Designing a nanobody against a Gracilibacillus thioredoxin family protein

The target was a thioredoxin family protein from Gracilibacillus, possibly a single domain of it: MEELKEKTWNILNGEKAIIFIYTPFCATCQLAEKMIHIIEQENQSRVIYQMNASFYPDFMADNKIESVPALVFWDGARVQDKIYAMESVTKLFNIIGEWEQKWSISQ

The starting nanobody, numbered sequentially along its chain: QVQLQESGGGLVQAGGSLRLSCAASGNFSSTNAMGWYRQAPGKEREFVAGIAGGRTYYADSVKGRFTISRDNAKNTVYLQMNSLKPEDTAVYYCAAWRENSVVMYWGQGTQVTVSS

Computed backbone of the complex, before any changes:
């Protein structure tokens, strides 16, 4: 996953993205990260970003992201969909695929 | 619910030191995370340092200069700020959050001004 940093925020202006939300203080975030990494290995053209929520409290509040880990769909201007249940690689794979198909994101 | 009170802000010359304190009260567990954010005029609020369960984390811009610590008996966190620079000038906010939450409790803020 590519880390969203202050200098890379411009990539998200007008661009669609799938973003993994985490903090360094979140024990279950490491498991969720591993699940997403497995999904990235299946299709290497797929780009998933990651964001440390501790750095962007206003972004979390503005987009009503309340807990970590989270996986969200960014439509180029706002978070359009989000999930908090990181239950399995299979469920995450299906949700990511549905987002990519529905919103015409490159696979 | 959770109330946070900052103290220790002020005016200091570049190269100087300052220590911030934040006392937590209300429905606050010593296992909650606490930390410091800052906001300079015309900028977004940015993370400075956090502490949870004896672990500490720092923004890259303050590593080696700032130290966060916590007194669990007093429900108080401290930010020791050394080698201060003019770019450290900001309102410093204490924050607290529950594990796995991004919902923050905020203090009122304390001004830190570093003159050249």
């Amino acid at each position: 996953m590519e880390e969203l940093k202050e200098k890379t925020w411009n990539i998200l202006n007008g661009e669609k993205a799938i973003i993994f939300i985490y903090t360094p203080f979140c024990a279950t975030c490491q498991l969720a990260e591993k699940m997403i990494h497995i999904i990235e290995q299946e299709n290497q053209s797929r780009v998933i970003y990651q964001m440390n929520a501790s750095f962007y409290p206003d972004f979390m509040a503005d987009n009503k992201i309340e807990s970590v880990p989270a996986l969200v769909f960014w439509d180029g201007a706002r978070v359009q969909d989000k999930i908090y249940a990181m239950e399995s690689v299979t469920k995450l794979f299906n949700i990511i695929g549905e987002w990519e198909q529905k919103w015409s994101i490159s696979q | 619910q959770v109330q946070l009170q900052e103290s220790g802000g002020g005016l200091v010359q570049a190269g100087g030191s300052l220590r911030l304190s934040c006392a937590a009260s209300g429905n606050f567990s010593s296992t909650n995370a606490m930390g410091w954010y800052r906001q300079a005029p015309g900028k977004e609020r940015e993370f400075v340092a956090g502490i949870a369960g004896g672990r500490t984390y720092y923004a890259d811009s303050v590593k080696g200069r700032f130290t966060i610590s916590r007194d669990n008996a007093k429900n108080t966190v401290y930010l020791q700020m050394n080698s201060l620079k003019p770019e450290d000038t900001a309102v410093y906010y204490c924050a607290a959050w529950r594990e796995n939450s991004v919902v923050m409790y905020w203090g009122q803020g304390t001004q830190v001004t570093v003159s050249s």

All structures and binding effects described here were predicted by computation, not measured in a laboratory.

Round 1. The binder received arginine in place of Gly50 and tryptophan in place of Tyr57, both in CDR2. Gly50 had grazed the target's Phe25, while Tyr57 had rested against its Pro24, Phe25 and Phe55. Predicted binding was weaker than for the starting design, which remained the current lead. No reliable pose emerged. The larger side chains may have crowded the interface, but neither could be blamed individually.

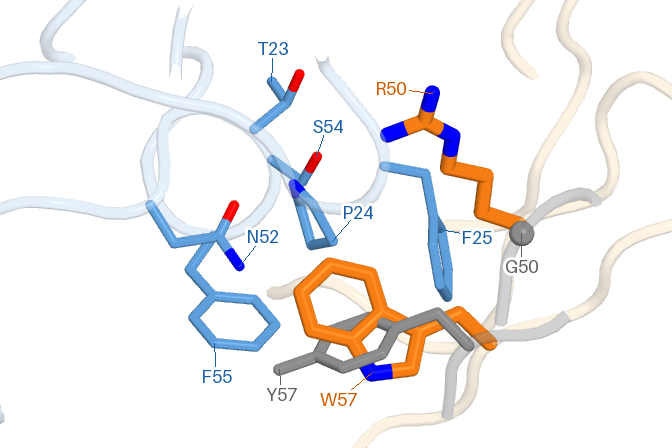
Arginine at 50 and tryptophan at 57 near the target's Pro24, Phe25 and Phe55, with old side chains gray, new ones orange and target residues blue. Here and below, any dashes link polar atoms that lie close in one sampled model; only those that persist from model to model count as bonds in the text.

Round 2. Valine went in place of Ala33 in CDR1, and isoleucine in place of Val103 in CDR3. Ala33 had made no lasting contact, and Val103 had leaned on the target's Glu66. The pair was predicted to outperform the current lead and was carried forward. Val33 reached the target's Phe25, and Ile103 stayed against Glu66. The binder's Arg55 also engaged Phe25, while its Trp106 left the target's Pro57. Fuller burial of the Phe25 ring may have helped, although the substitutions were not tested separately.

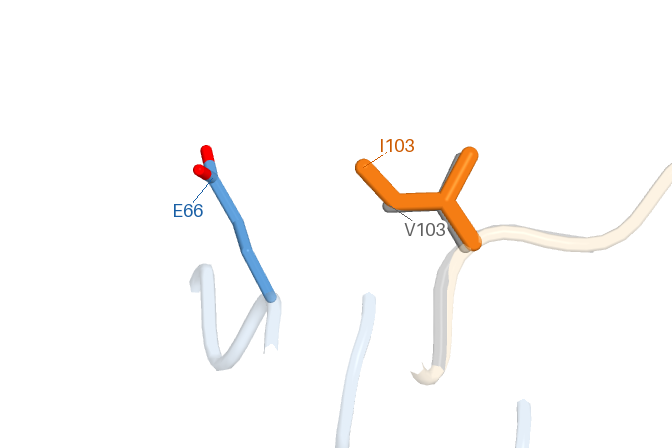
Isoleucine in place of Val103, beside the target's Glu66.

Round 3. Leucine was put in place of Arg55 in CDR2. The arginine had lain against the target's Phe25 and hydrogen-bonded to the backbone of Pro24 and Phe25. With this substitution, binding was expected to fall, and it was not kept. Leu55 only brushed Phe25, and the binder's Glu99 lost its bond to the target's Ala27 backbone. Leucine's shorter reach and lack of hydrogen-bond donors probably mattered.

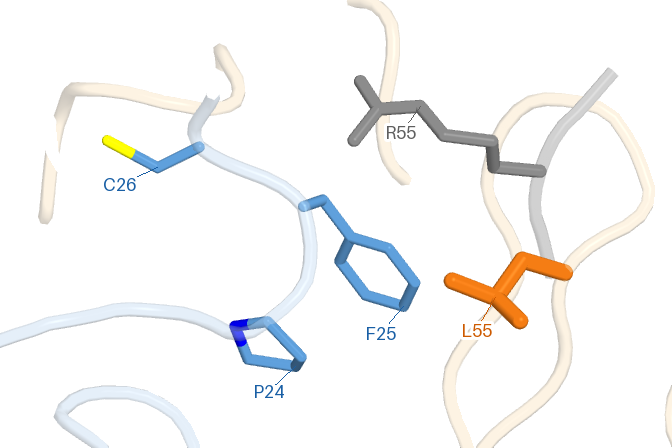
Leucine in place of Arg55, near the target's Pro24, Phe25 and Cys26.

Round 4. Alanine returned in place of Val33, together with glycine in place of Glu99 in CDR3. Both old residues had touched the target's Phe25, and Glu99 had also met Cys26 and bonded to the Ala27 backbone. Together they compromised predicted affinity, so the current lead stood. Neither new residue held a contact, and the binder's Arg55 lost its backbone bonds. Added packing on the target's Val68 and Pro57 apparently could not offset the thinner cover around Phe25.

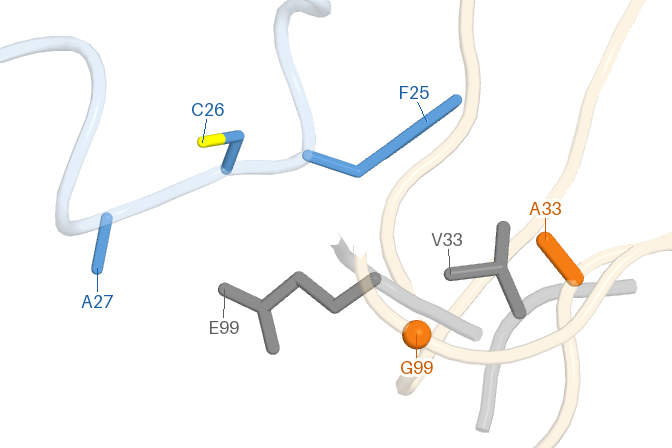
Glycine at 99 and alanine at 33, with the target's Phe25, Cys26 and Ala27.

Round 5. Glutamine was tried in place of Glu99, which had contacted the target's Phe25, Cys26 and Ala27. The variant was expected to bind more weakly than the current lead and was set aside. Gln99 merely skimmed Phe25, and the binder's Arg55 lost its bond to that residue's backbone. Despite its similar shape, the amide seemed to unsettle the local arrangement, though this did not prove that a charge was required.

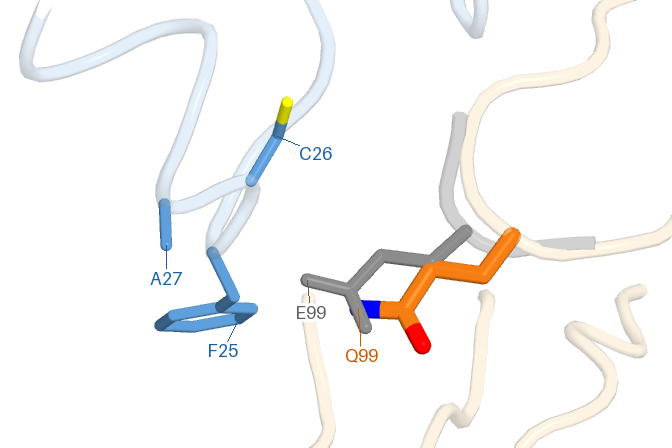
Glutamine in place of Glu99, near the target's Phe25, Cys26 and Ala27.

Round 6. Proline went in place of Glu99, the binder's link to the target's Phe25, Cys26 and Ala27 backbone. This rendered the binder less potent in the prediction, and it was dropped. The complex could not be modelled with confidence, leaving no contacts to interpret. Proline restricts the backbone and may have distorted CDR3.

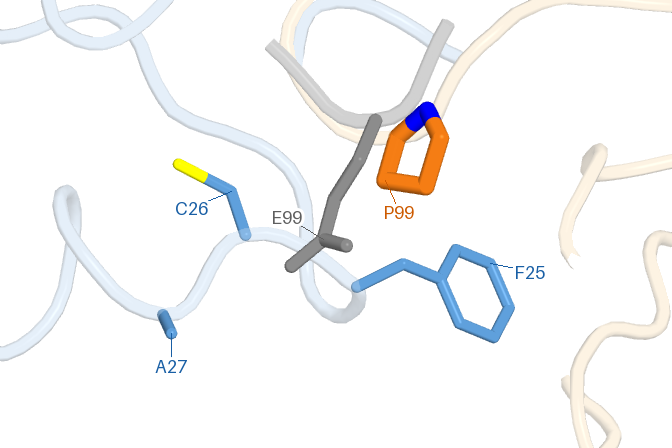
Proline in place of Glu99, with the target's Phe25, Cys26 and Ala27.

Round 7. Glycine was put in place of Ala52 in CDR2, which had pressed against the target's Phe25. Computed binding strength was higher, and the variant became the current lead. Gly52 made only glancing contact, and the binder's Arg55 lost both its packing and its hydrogen bond with Phe25. These losses did not explain the gain. Removing the methyl group may have given the ring room or let the loop relax.

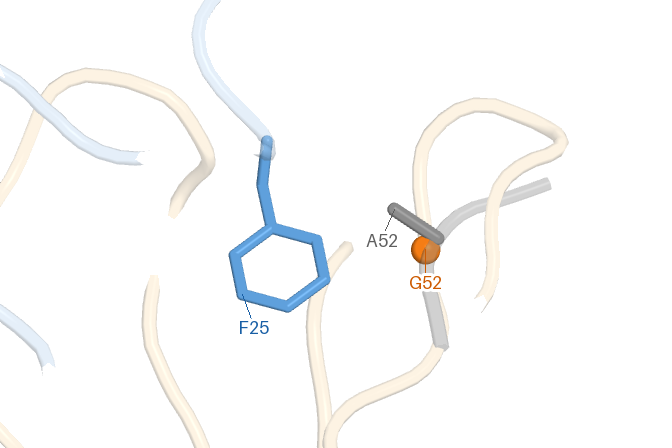
Glycine in place of Ala52, beside the target's Phe25.

Round 8. Tryptophan went in place of Val102 in CDR3. The valine had nestled against the target's Met60 and Glu66, with a backbone-to-backbone hydrogen bond to the latter. The variant roughly matched the current lead in predicted binding and was not adopted. Trp102 kept those contacts and reached the target's Thr23, Ala53 and Ser54, while the binder's Asn100 bonded to the target's Ser67. However, the binder's Ser101 and Ile103 lost hold of Glu66, so gains and losses perhaps cancelled.

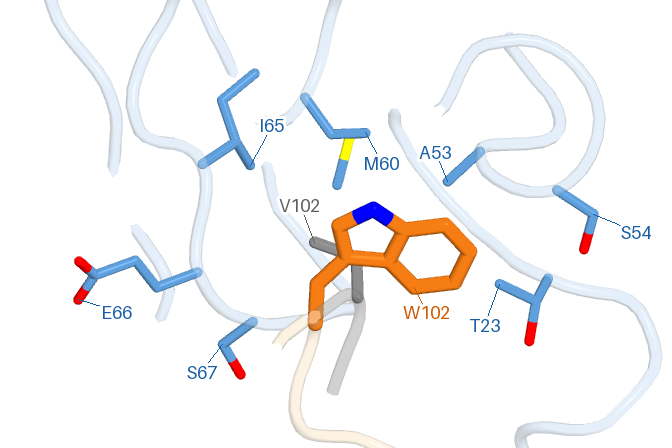
Tryptophan in place of Val102, among the target's Thr23, Ala53, Ser54, Met60 and Glu66.

Round 9. Histidine was tried in place of Asn100 in CDR3, whose backbone had hydrogen-bonded to that of the target's Val68. Binding was predicted to stay about flat, and asparagine remained. His100 preserved the bond and added packing and a hydrogen bond with the target's Thr28. The side chain therefore seemed to contribute little here.

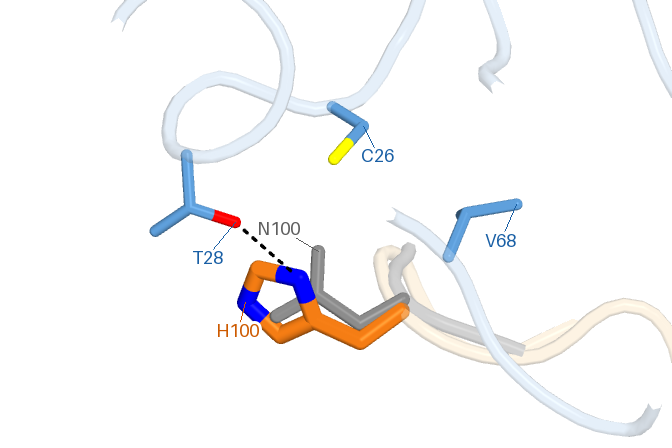
Histidine in place of Asn100, near the target's Thr28 and Val68.

Round 10. Aspartate went in place of Tyr57, which had lain across the target's Pro24, Phe25 and Phe55. The substitution improved predicted affinity and joined the current lead. Asp57 gave up Phe55 but kept the other contacts and hydrogen-bonded to the target's Asn52. A short acceptor paired with that amide was apparently worth more than a broad aromatic surface.

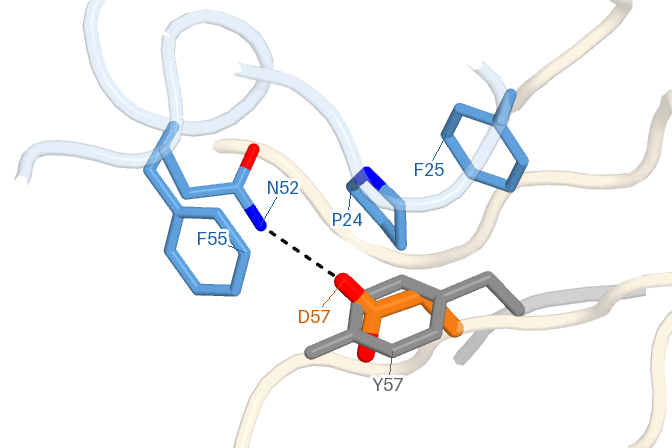
Aspartate in place of Tyr57, with the target's Pro24, Phe25, Asn52 and Phe55.

Round 11. Threonine was put in place of Glu99, which still met the target's Phe25, Cys26 and Ala27. The variant was expected to bind about as tightly as the current lead, which was retained. Thr99 touched the target's Thr23, Phe25, Cys26 and Val68 only lightly. Neither the charge nor the Ala27 bond thus appeared essential in this design, and the contacts did not reveal why threonine fared better than glutamine had.

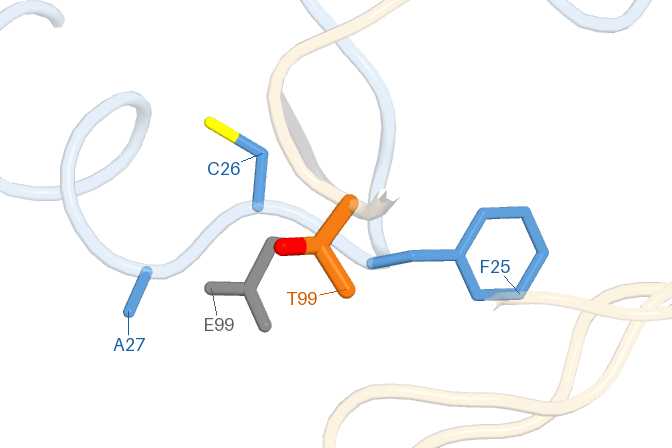
Threonine in place of Glu99, near the target's Phe25, Cys26 and Ala27.

Round 12. CDR3 received aspartate in place of Asn100 and phenylalanine in place of Met104. The former residues had provided, respectively, the backbone bond to the target's Val68 and packing on its Pro57. The pair left predicted potency essentially unchanged and was not kept. Both interactions survived. The binder's Val102 and Trp106 gained packing, but its Asp57 lost the target's Asn52 and its Glu99 lost Cys26, plausibly an even trade.

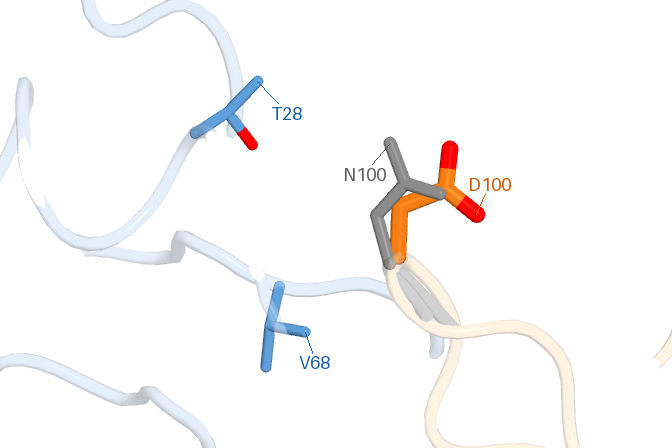
Aspartate in place of Asn100, near the target's Thr28 and Val68.

Round 13. Proline went in place of Gly50, and glycine in place of Asn100. Gly50 had just reached the target's Phe25, and Asn100 had bonded to its Val68 backbone. Modelled binding was far weaker, and the current lead stood. Pro50 pressed on Phe25 and Gly100 kept the bond, but the pose shifted, moving the binder's framework Tyr37 from the target's Pro57 to Phe55. Either crowding at 50 or extra flexibility at 100 could have been responsible.

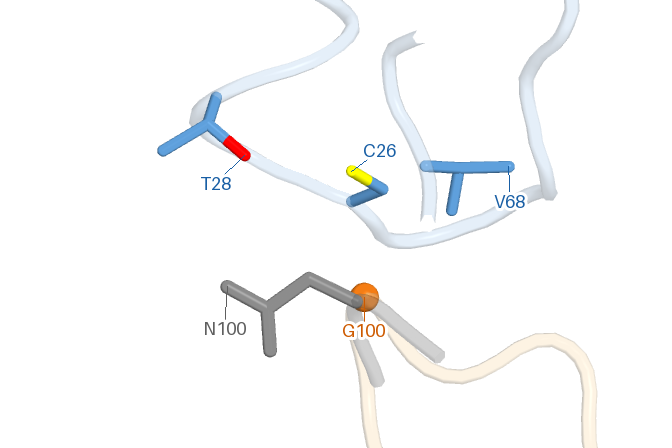
Glycine in place of Asn100, with the target's Cys26, Thr28 and Val68.

Round 14. Proline was put in place of Val102, and leucine in place of Ile103. Both old residues had touched the target's Glu66, with Val102 also meeting Met60 and bonding to the Glu66 backbone. The pair was predicted to underperform the current lead by a wide margin and was discarded. Leu103 stayed on Glu66, and Pro102 touched Met60 and the target's Ile65 through Val68, but the backbone bond vanished. Proline lacks an amide hydrogen, which offered a likely explanation, although leucine may have contributed.

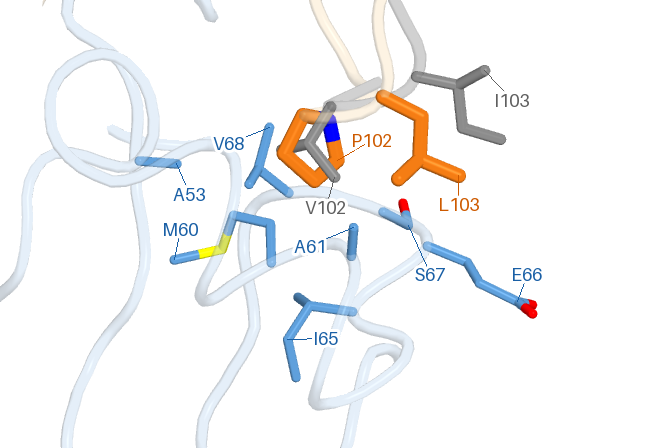
Proline at 102 and leucine at 103, beside the target's Met60 and Ile65 through Val68.

Round 15. Lysine went in place of Gly50, at the edge of the target's Phe25, and histidine in place of Ser101, which had hydrogen-bonded to the target's Glu66 backbone. Binding was predicted to drop sharply, so neither was kept. No dependable pose was found. Both positions may have lacked room for larger side chains.

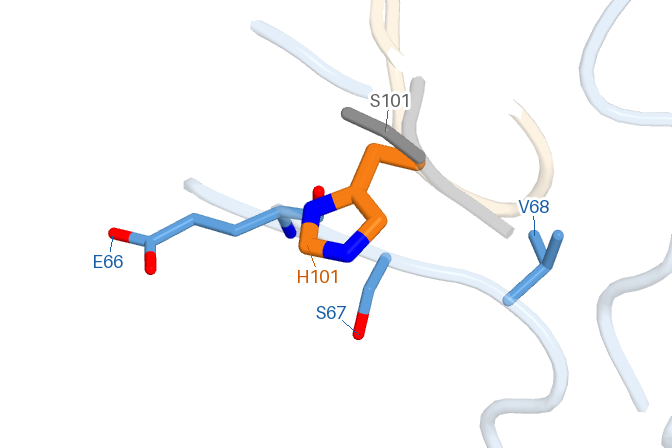
Histidine in place of Ser101, near the target's Glu66, Ser67 and Val68.

Round 16. Tyrosine returned in place of Asp57, with lysine in place of Glu99. Both acids had touched the target's Phe25, with Asp57 bonding to Asn52 and Glu99 to the Ala27 backbone. Predicted affinity was severely compromised, and the current lead was retained. Tyr57 regained the target's Phe55 but lost Asn52, Lys99 found no stable partner, and the binder's Met104 left the target's Pro57. Undoing round 10 probably explained some of the loss, and the charge reversal may have added to it.

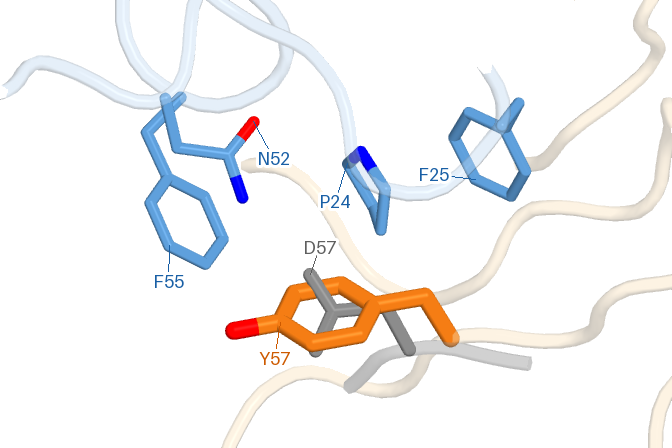
Tyrosine in place of Asp57, with the target's Pro24, Phe25, Asn52 and Phe55.

Round 17. Tyrosine was tried in place of Ser101, the CDR3 residue bonded to the target's Glu66 backbone. The variant was expected to bind more weakly than the current lead and was dropped. Tyr101 only grazed the target's Glu66, Ser67 and Val68, and the binder's Met104 again lost its contact. Serine's hydroxyl, close to the main chain, could apparently make a bond that tyrosine's distant one could not.

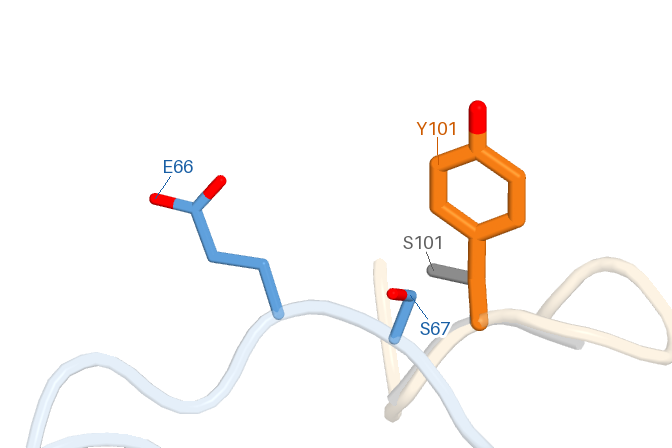
Tyrosine in place of Ser101, beside the target's Glu66 and Ser67.

Round 18. Tyrosine went in place of Asn32 in CDR1, which had no regular contact, and threonine in place of Glu99, which had met the target's Phe25, Cys26 and Ala27. The pair made the binder neither clearly more nor less potent in the prediction and was not adopted. Tyr32 also stayed clear of the target, Thr99 touched it lightly, and the binder's Asp57 lost its hydrogen bond. Since threonine alone had been neutral, the tyrosine seemed to add little.

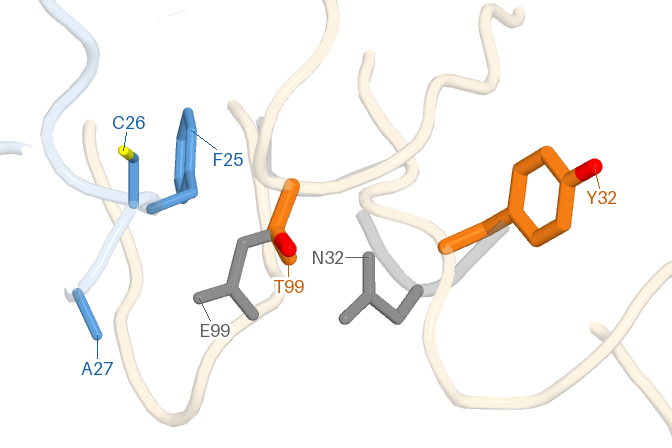
Threonine at 99 and tyrosine at 32, with the target's Phe25, Cys26 and Ala27.

The best design overall came from round 10 and carried Val33, Gly52, Asp57 and Ile103: QVQLQESGGGLVQAGGSLRLSCAASGNFSSTNVMGWYRQAPGKEREFVAGIGGGRTDYADSVKGRFTISRDNAKNTVYLQMNSLKPEDTAVYYCAAWRENSVIMYWGQGTQVTVSS

It was predicted to bind far better than the starting nanobody, with moderate confidence in the modelled interface.

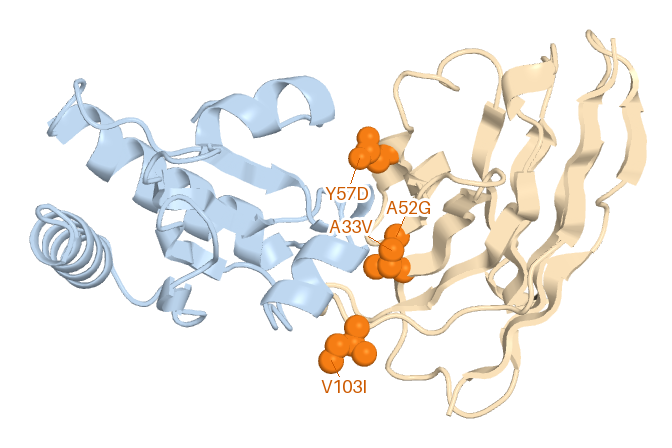
The final complex, with the target pale blue, the binder pale orange and side chains that differ from the start as orange spheres.

The predictions favored surrounding the target's Phe25 without crowding it. The binder's Val33, Trp97 and Glu99 supplied packing, glycine was preferred to alanine at 52, and aspartate at 57 reached the target's Asn52. Arginine outdid leucine at 55 in an earlier lead. Position 99 accepted glutamate or threonine, but glutamine and proline fared worse.

Along the target's Glu66 to Val68 loop, the predictions favored intact backbone pairing from binder positions 100 and 102. This went with a small hydrogen-bonding residue at 101, a hydrophobic one at 102 and isoleucine at 103, while 100 tolerated several polar side chains. The binder's Tyr37, Phe47 and Met104 covered the target's Ser54, Phe55 and Pro57.

The predictions argued against proline at 99 and bulk at 101. Proline at 102, lysine at 99 and the replacements tried for Gly50 also looked best avoided, although these were tested only alongside other substitutions.